Redesigning a Helical Minibinder Against an Aminoglycoside Phosphotransferase Domain

The target is an aminoglycoside phosphotransferase domain-containing protein from Actinomycetes, and the sequence used here may be one domain of it. The binder is a minibinder of 72 residues. The site poses a chemical problem: it is a surface of helices, lined largely with alanine, glycine and serine, so it has shallow places to fill but few large greasy groups to grip. Tyrosines, a few valines and leucines, and scattered charged or polar groups interrupt it. A binder must bring its own bulk, fit it closely, and satisfy the polar groups it covers.

All structures and binding effects below are computed: interfaces are modelled, and changes in binding are predicted from those models, not measured. Whether any design really binds is unknown.

Target sequence: MHTDLHVDQFLISNDHCVRVIDWGWPSAGAAWVDTALLVIRLILAGHTPAEAEAWAHTVPSFSTTSRDHLAALTSYVAGLWTYRAASGQIPHSHRRARIARDYAAHCVTNASRHHIHV
Starting binder sequence: QKMSFKEFLKKFGSKNETLRKAIEEALEKSGGSSIAIIEVLLALLAFFDELDEEDRKEFFEQFKDQVFEILQ

Backbone model:
Amino acid sequence: MHTDLHVDQFLISNDHCVRVIDWGWPSAGAAWVDTALLVIRLILAGHTPAEAEAWAHTVPSFSTTSRDHLAALTSYVAGLWTYRAASGQIPHSHRRARIARDYAAHCVTNASRHHIHV
Amino acid sequence: QKMSFKEFLKKFGSKNETLRKAIEEALEKSGGSSIAIIEVLLALLAFFDELDEEDRKEFFEQFKDQVFEILQ
């Protein structure tokens, strides 16, 4: 059985940016994705990114995930939550979107710094 | 019909040519990687509320394209 990912399925959930759907991550265990999403939730709850990531690095699948993959996942969450906030569906959703954007920018900056030759 | 990232940036940046040119220079220096384009798109999300729905849809399509390019 193959798991396939359709972009529109990411727009279904209101309470979780990424749900367990047929997402076609080739070697990804759901564990690193769930861990990354929990990092974002910890930041929403008031933890610093450093505190949340320190915990996340105790999870082996998260600590071995490439910086590019983490940047891509967190960027998708940021985009989805920004889109939903702009749709005006839920009060206070702009705060969640901003926090997701800030964390994604952190992850992207980290990925960019470790690209040696571009 | 799918709009290229360059066409999108030109359309988006028509109201702020200085920002568009700065973005184009930064992308040229980085080699135009998907990570570099995502970094630009993340910065532009700050202006997302100012876009009409057609432009928001196209913005999000560019965003999804680059994200999934990395994840393949």

The starting binder uses two helices. Helix 3 offers Ile35, Glu39, Leu42, Leu45 and Phe48; helix 4 offers Arg56, Phe60, Phe63, Lys64, Val67, Ile70 and Leu71. Each design below changes the baseline, meaning the best design so far.

1. With Phe63→Tyr, a swap in the middle of helix 4, the binder may well bind the target more avidly, according to the prediction. Phe63 rests against the target's Ser75 and Gly79. Tyr63 keeps both contacts, and its side chain adds a hydrogen bond to the backbone of Ser75. A likely reason is that the ring stays while a polar group is gained. This design becomes the baseline.

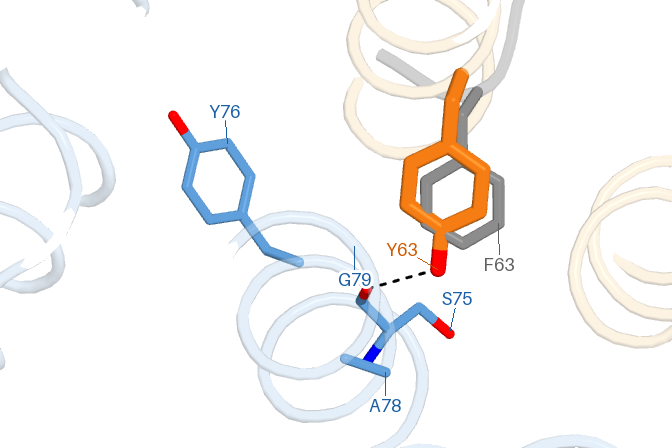
Close-up of Phe63→Tyr with the target's Ser75, Tyr76, Ala78 and Gly79; the old side chain is gray, the new one orange and the target blue. The close-ups each come from a single predicted structure, whose polar contacts are dashed; a bond that most other predictions lack is treated as absent in the text.

2. Carrying Tyr63→Thr, the binder is predicted to be severely impaired in binding relative to the baseline. The tyrosine's packing and its hydrogen bond to Ser75 both go, leaving Thr63 with only slight contact with the target's Ser75 and Tyr76. Binder residues Ile35, Leu42 and Leu45 pick up some new contacts, which evidently do not compensate. Threonine is probably too small to fill this spot. The baseline stays.

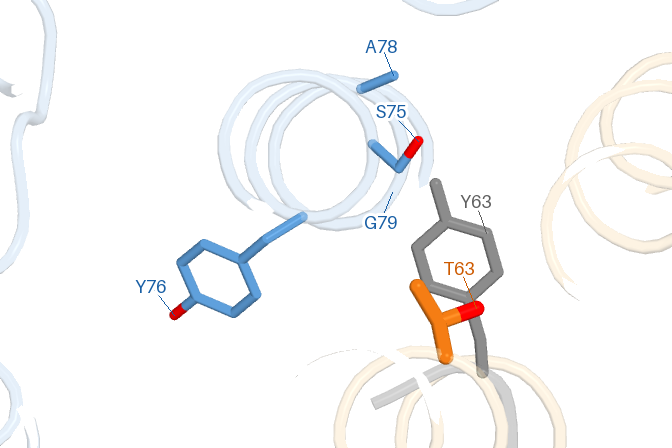
Close-up of Tyr63→Thr with the target's Ser75, Tyr76, Ala78 and Gly79.

3. Here's what Lys64→Phe, one position along helix 4, does to this binder: it is predicted to leave affinity about the same. Lys64 lies against the target's Tyr76; Phe64 touches Ile12, Tyr76, Gly79 and Leu80. But the binder shifts, and hydrogen bonds from its Asp49 to the target's His94 and from its Arg56 to the backbone of Ala86 disappear. The added greasy contact may simply be offset by these losses. The baseline stays.

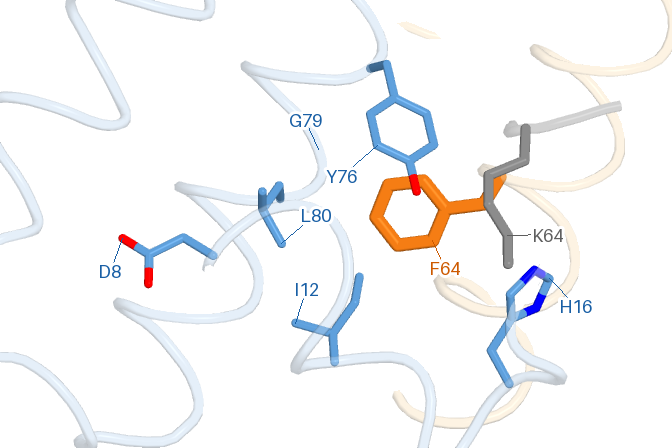
Close-up of Lys64→Phe with the target's Asp8, Ile12, His16, Tyr76, Gly79 and Leu80.

4. With Glu39→Phe, on helix 3, the binder may well bind the target far less avidly, the model predicts. Glu39 packs against the target's Val108 and hydrogen-bonds to Thr109. Phe39 keeps the valine but has no polar group for the threonine. The binder also shifts, and Arg56 loses its bond to Ala86. A large greasy ring seems a poor replacement for a polar side chain here. The baseline stays.

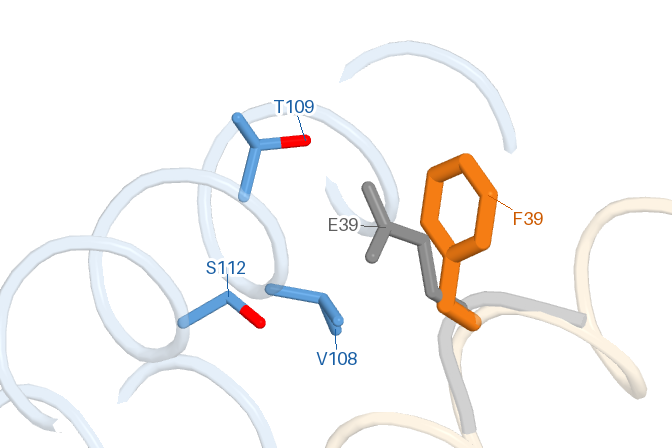
Close-up of Glu39→Phe with the target's Val108, Thr109 and Ser112.

5. Carrying Ile35→Leu/Phe48→Gly, both on helix 3, the binder is predicted to be greatly impaired in binding relative to the baseline. Ile35 packs on the target's Ser112 and His115, and Phe48 on Thr82, Tyr83 and Ala86. The model cannot place the changed binder reliably, so there are no new contacts to compare. Glycine has no side chain with which to replace a phenylalanine, which may matter most, but the two swaps are not separated. The baseline stays.

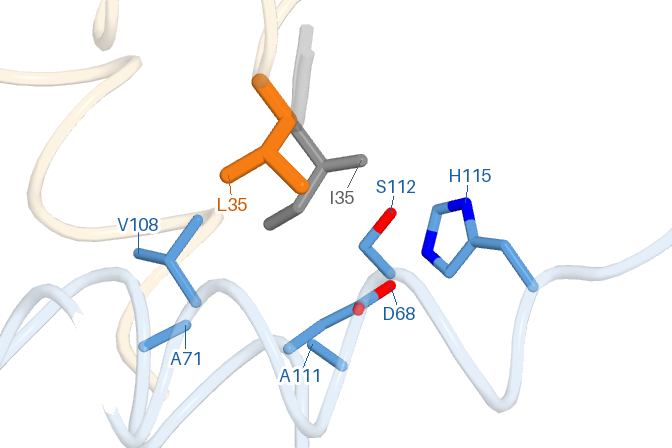
Close-up of Ile35→Leu, laid onto the earlier design's pose, with the target's Asp68, Ala71, Val108, Ala111, Ser112 and His115.

6. Here's what Lys57→Ile, near the start of helix 4, does to this binder: affinity is predicted to stay about the same. Lys57 lies against the target's Tyr83, and so does Ile57. The lysine's charge is apparently not needed for this contact. The baseline stays.

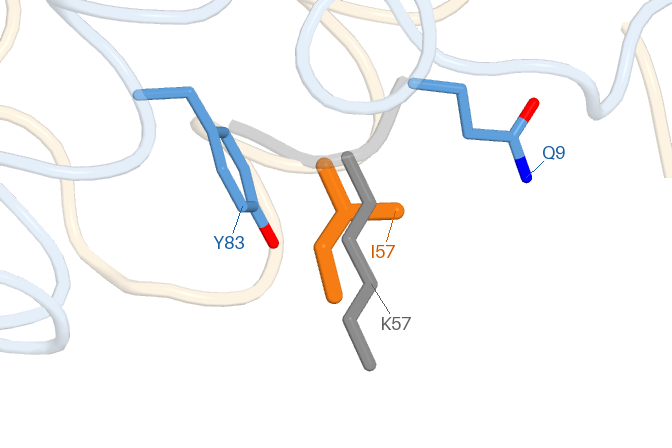
Close-up of Lys57→Ile with the target's Gln9 and Tyr83.

7. With Ile35→Phe/Glu61→Ser/Phe68→Ile, the binder may well bind the target much less avidly, by prediction. Phe35 reaches more of the target than Ile35 did: Asp68, Ala71, Val108, Ala111 and His115. Residue 61 has no steady contact before or after, and residue 68 has only marginal ones. Meanwhile the binder's Ile70 loses Asp68 and Ala72. Perhaps the larger ring at 35 disturbs its neighbors, but three swaps came together and none can be blamed alone. The baseline stays.

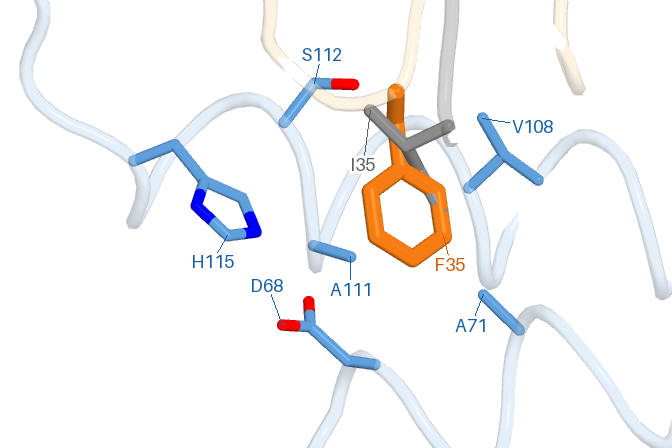
Close-up of Ile35→Phe with the target's Asp68, Ala71, Val108, Ala111, Ser112 and His115.

8. Carrying Arg56→Leu, at the start of helix 4, the binder is predicted to be badly impaired in binding relative to the baseline. Arg56 packs on the target's Tyr83 and Ala86 and hydrogen-bonds to the backbone of Ala86; Leu56 keeps only Tyr83. Leucine is shorter and uncharged, which probably hurts. The lost bond cannot be the whole story, since it also vanished in design 3 at little predicted cost. The baseline stays.

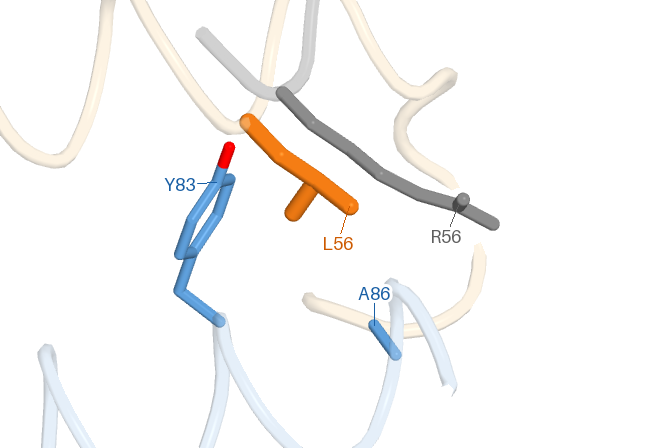
Close-up of Arg56→Leu with the target's Tyr83 and Ala86.

9. Here's what Tyr63→Arg does to this binder: it is predicted to lower affinity sharply. Tyr63 supplies packing on the target's Ser75 and Gly79 and the bond to the backbone of Ser75. With Arg63 the model finds no dependable placement, so its contacts are unknown. A long, charged chain is presumably a poor stand-in for an aromatic ring at this spot. The baseline stays.

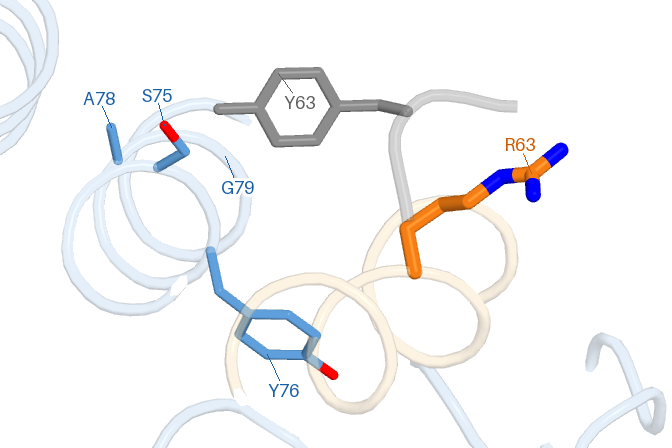
Close-up of Tyr63→Arg, laid onto the earlier design's pose, with the target's Ser75, Tyr76, Ala78 and Gly79.

10. With Ile38→Leu/Glu39→Arg/Glu61→Lys, the binder may well bind the target about as before, the model predicts. Ile38 has only a light touch on the target, whereas Leu38 packs on Ala71, Ala72 and Val108. Arg39 keeps Val108 and trades the bond to Thr109 for one to Ser112. Residue 61 stays out of steady contact. Against these gains, Arg56 loses its bond to Ala86 and Val67 its contact with Ser75, which may balance them. The baseline stays.

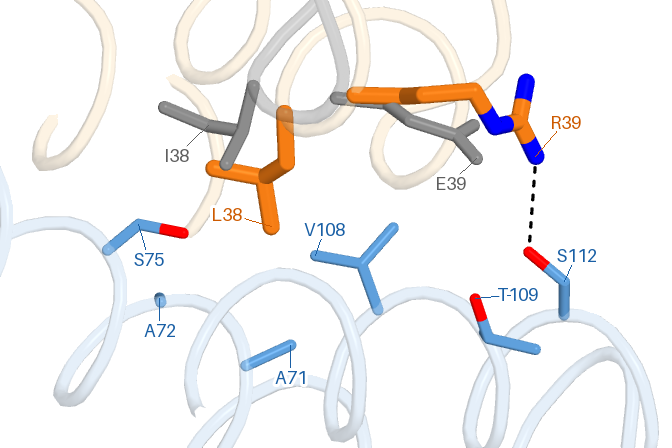
Close-up of Ile38→Leu/Glu39→Arg with the target's Ala71, Ala72, Ser75, Val108, Thr109 and Ser112.

11. Carrying Gln66→Tyr/Ile70→Leu, both on helix 4, the binder is predicted to be roughly unchanged in binding relative to the baseline. Residue 66 makes no steady contact either way. Ile70 packs on the target's Asp68 and Ala72, and Leu70 adds Ala71. The two side chains at 70 are similar in size and greasiness, which fits the small effect. The baseline stays.

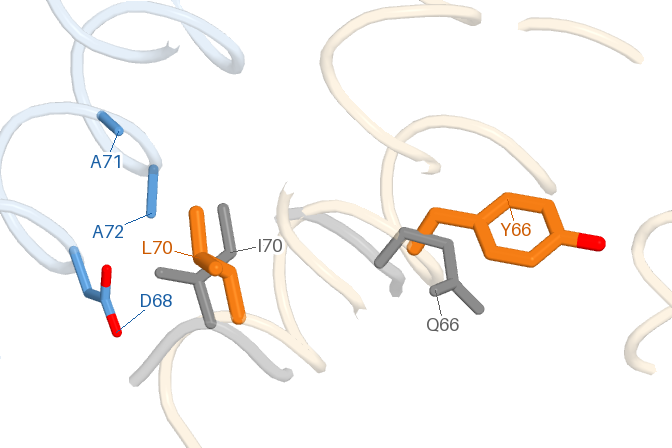
Close-up of Ile70→Leu/Gln66→Tyr with the target's Asp68, Ala71 and Ala72.

12. Here's what Leu9→Val/Ile38→Leu/Glu39→Arg does to this binder: it is predicted to raise affinity. Leu38 again packs on the target's Ala71, Ala72 and Val108, and Arg39 keeps Val108, this time without a hydrogen bond. Residue 9, on helix 1, touches nothing steadily. Better packing at 38 may help, yet design 10 had it too without a predicted gain. The contacts do not settle what makes the difference. This design becomes the baseline.

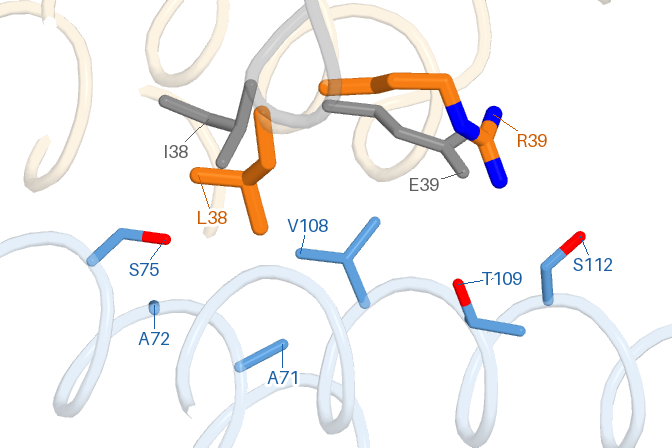
Close-up of Ile38→Leu/Glu39→Arg with the target's Ala71, Ala72, Ser75, Val108, Thr109 and Ser112.

13. With Leu42→Phe, in the middle of helix 3, the binder may well bind the target far less avidly, by prediction. Leu42 packs on the target's Ser75, Ala104 and Ala105; Phe42 keeps the first two and exchanges Ala105 for Val108. The contact list hardly changes, so it does not explain so large a drop. The ring may be too bulky for the space. The baseline stays.

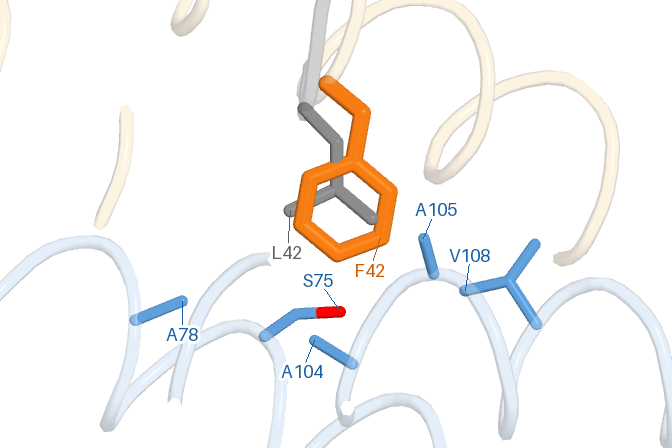
Close-up of Leu42→Phe with the target's Ser75, Ala78, Ala104, Ala105 and Val108.

14. Carrying Asp65→Gln/Gln66→Asn, on helix 4, the binder is predicted to be improved in binding relative to the baseline. Neither residue has steady contact with the target before or after. The one recorded gain is elsewhere, where the binder's Ile35 now packs on Asp68. The swaps remove one negative charge, but the contacts do not show why that would help. This design becomes the baseline.

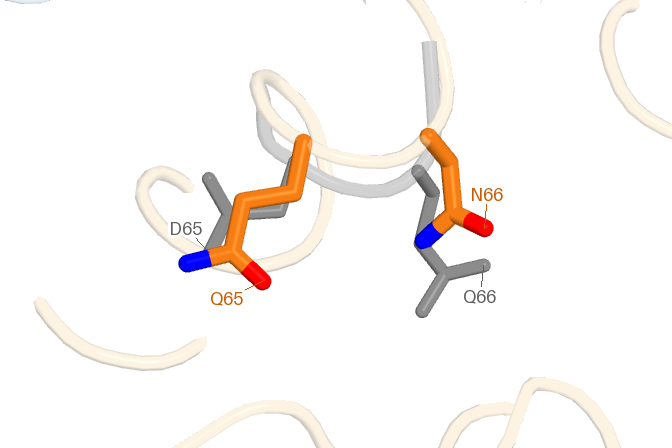
Close-up of Asp65→Gln/Gln66→Asn, with the old binder laid onto the new pose and no target residue close enough to be drawn.

15. Here's what Asp49→Val/Ile70→Val/Leu71→Pro does to this binder: it is predicted to lower affinity greatly. Asp49 only grazes the target's Ala86 and His94, and Val49 loses even that. Ile70 packs on Ala72, while the smaller Val70 has no steady contact. Pro71 keeps His69 and Ala72 and adds Trp25. Proline tends to disrupt helices, so it is a suspect, though the three swaps are not separated. The baseline stays.

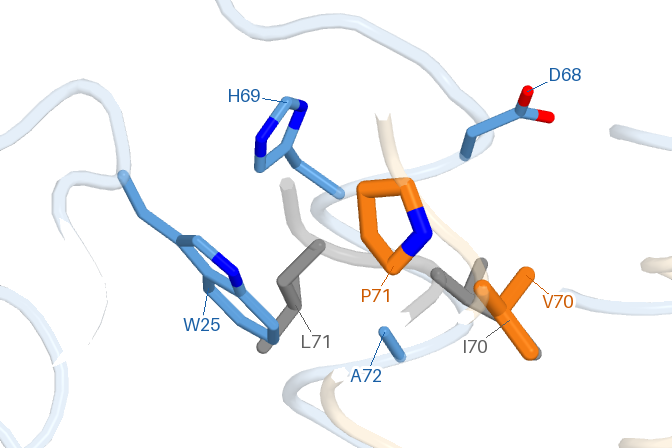
Close-up of Leu71→Pro/Ile70→Val, with the old binder laid onto the new pose and the target's Trp25, Asp68, His69 and Ala72.

16. With Leu42→Val/Phe68→Glu/Gln72→Leu, the binder may well bind the target less avidly, the model predicts. Val42 keeps Ser75, Ala104 and Ala105. Glu68 gains the target's Tyr76 and Leu72 gains Trp23, but the binder's Leu38 loses Val108. Valine's smaller size may weaken the fit, though the contacts do not prove it and the swaps came together. The baseline stays.

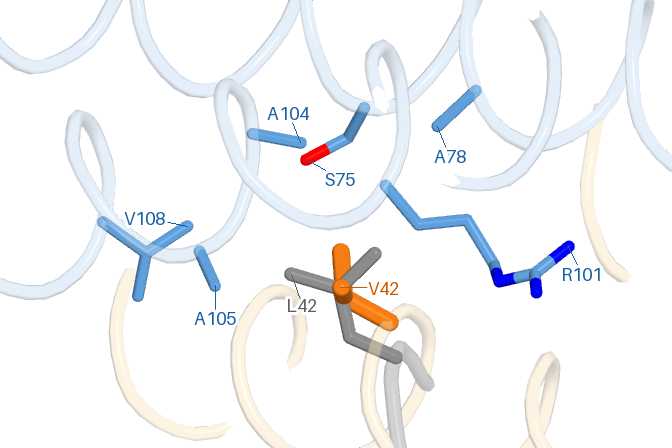
Close-up of Leu42→Val with the target's Ser75, Ala78, Arg101, Ala104, Ala105 and Val108.

The overall best is design 14, which carries Leu9→Val, Ile38→Leu, Glu39→Arg, Phe63→Tyr, Asp65→Gln and Gln66→Asn. It is predicted to bind far better than the starting binder.

Final binder sequence: QKMSFKEFVKKFGSKNETLRKAIEEALEKSGGSSIAILRVLLALLAFFDELDEEDRKEFFEQYKQNVFEILQ

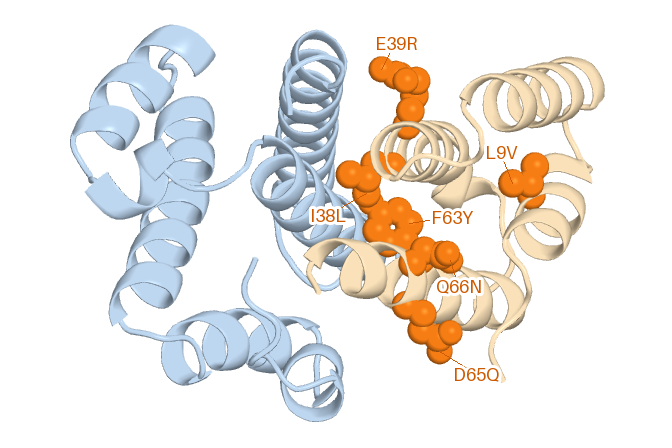
The whole final complex, with the target pale blue, the binder pale orange, and the side chains that differ from the start shown as orange spheres.

What this target wants from a binder

The predictions favor two helices that lay fitted, mostly greasy side chains over the target's small residues. Position 63 gives the clearest lesson: an aromatic ring suits the ground beside Ser75 and Gly79, tyrosine is favored over phenylalanine, and threonine and arginine both fare far worse. Position 42 favors leucine: phenylalanine alone is costly, and valine came with a loss in mixed company.

At 56, arginine is favored over leucine beside Tyr83 and Ala86. At 39, a polar side chain is favored next to Val108: glutamate and arginine both appear in good designs, while phenylalanine does badly. Leucine at 38 packs well on Ala71, Ala72 and Val108, but its own share in the gain is unproven.

Some positions look forgiving. Lysine or isoleucine serves at 57, lysine or phenylalanine at 64, and isoleucine or leucine probably at 70. Keeping isoleucine at 35, phenylalanine at 48 and leucine at 71 is the cautious choice, since changes there appear only in combinations that fare far worse. Residues away from the interface deserve attention too, as the paired swaps at 65 and 66 suggest, though the contacts do not say why.

Above all, the predictions warn against judging a swap by its number of contacts: several designs gain contacts and still lose predicted affinity.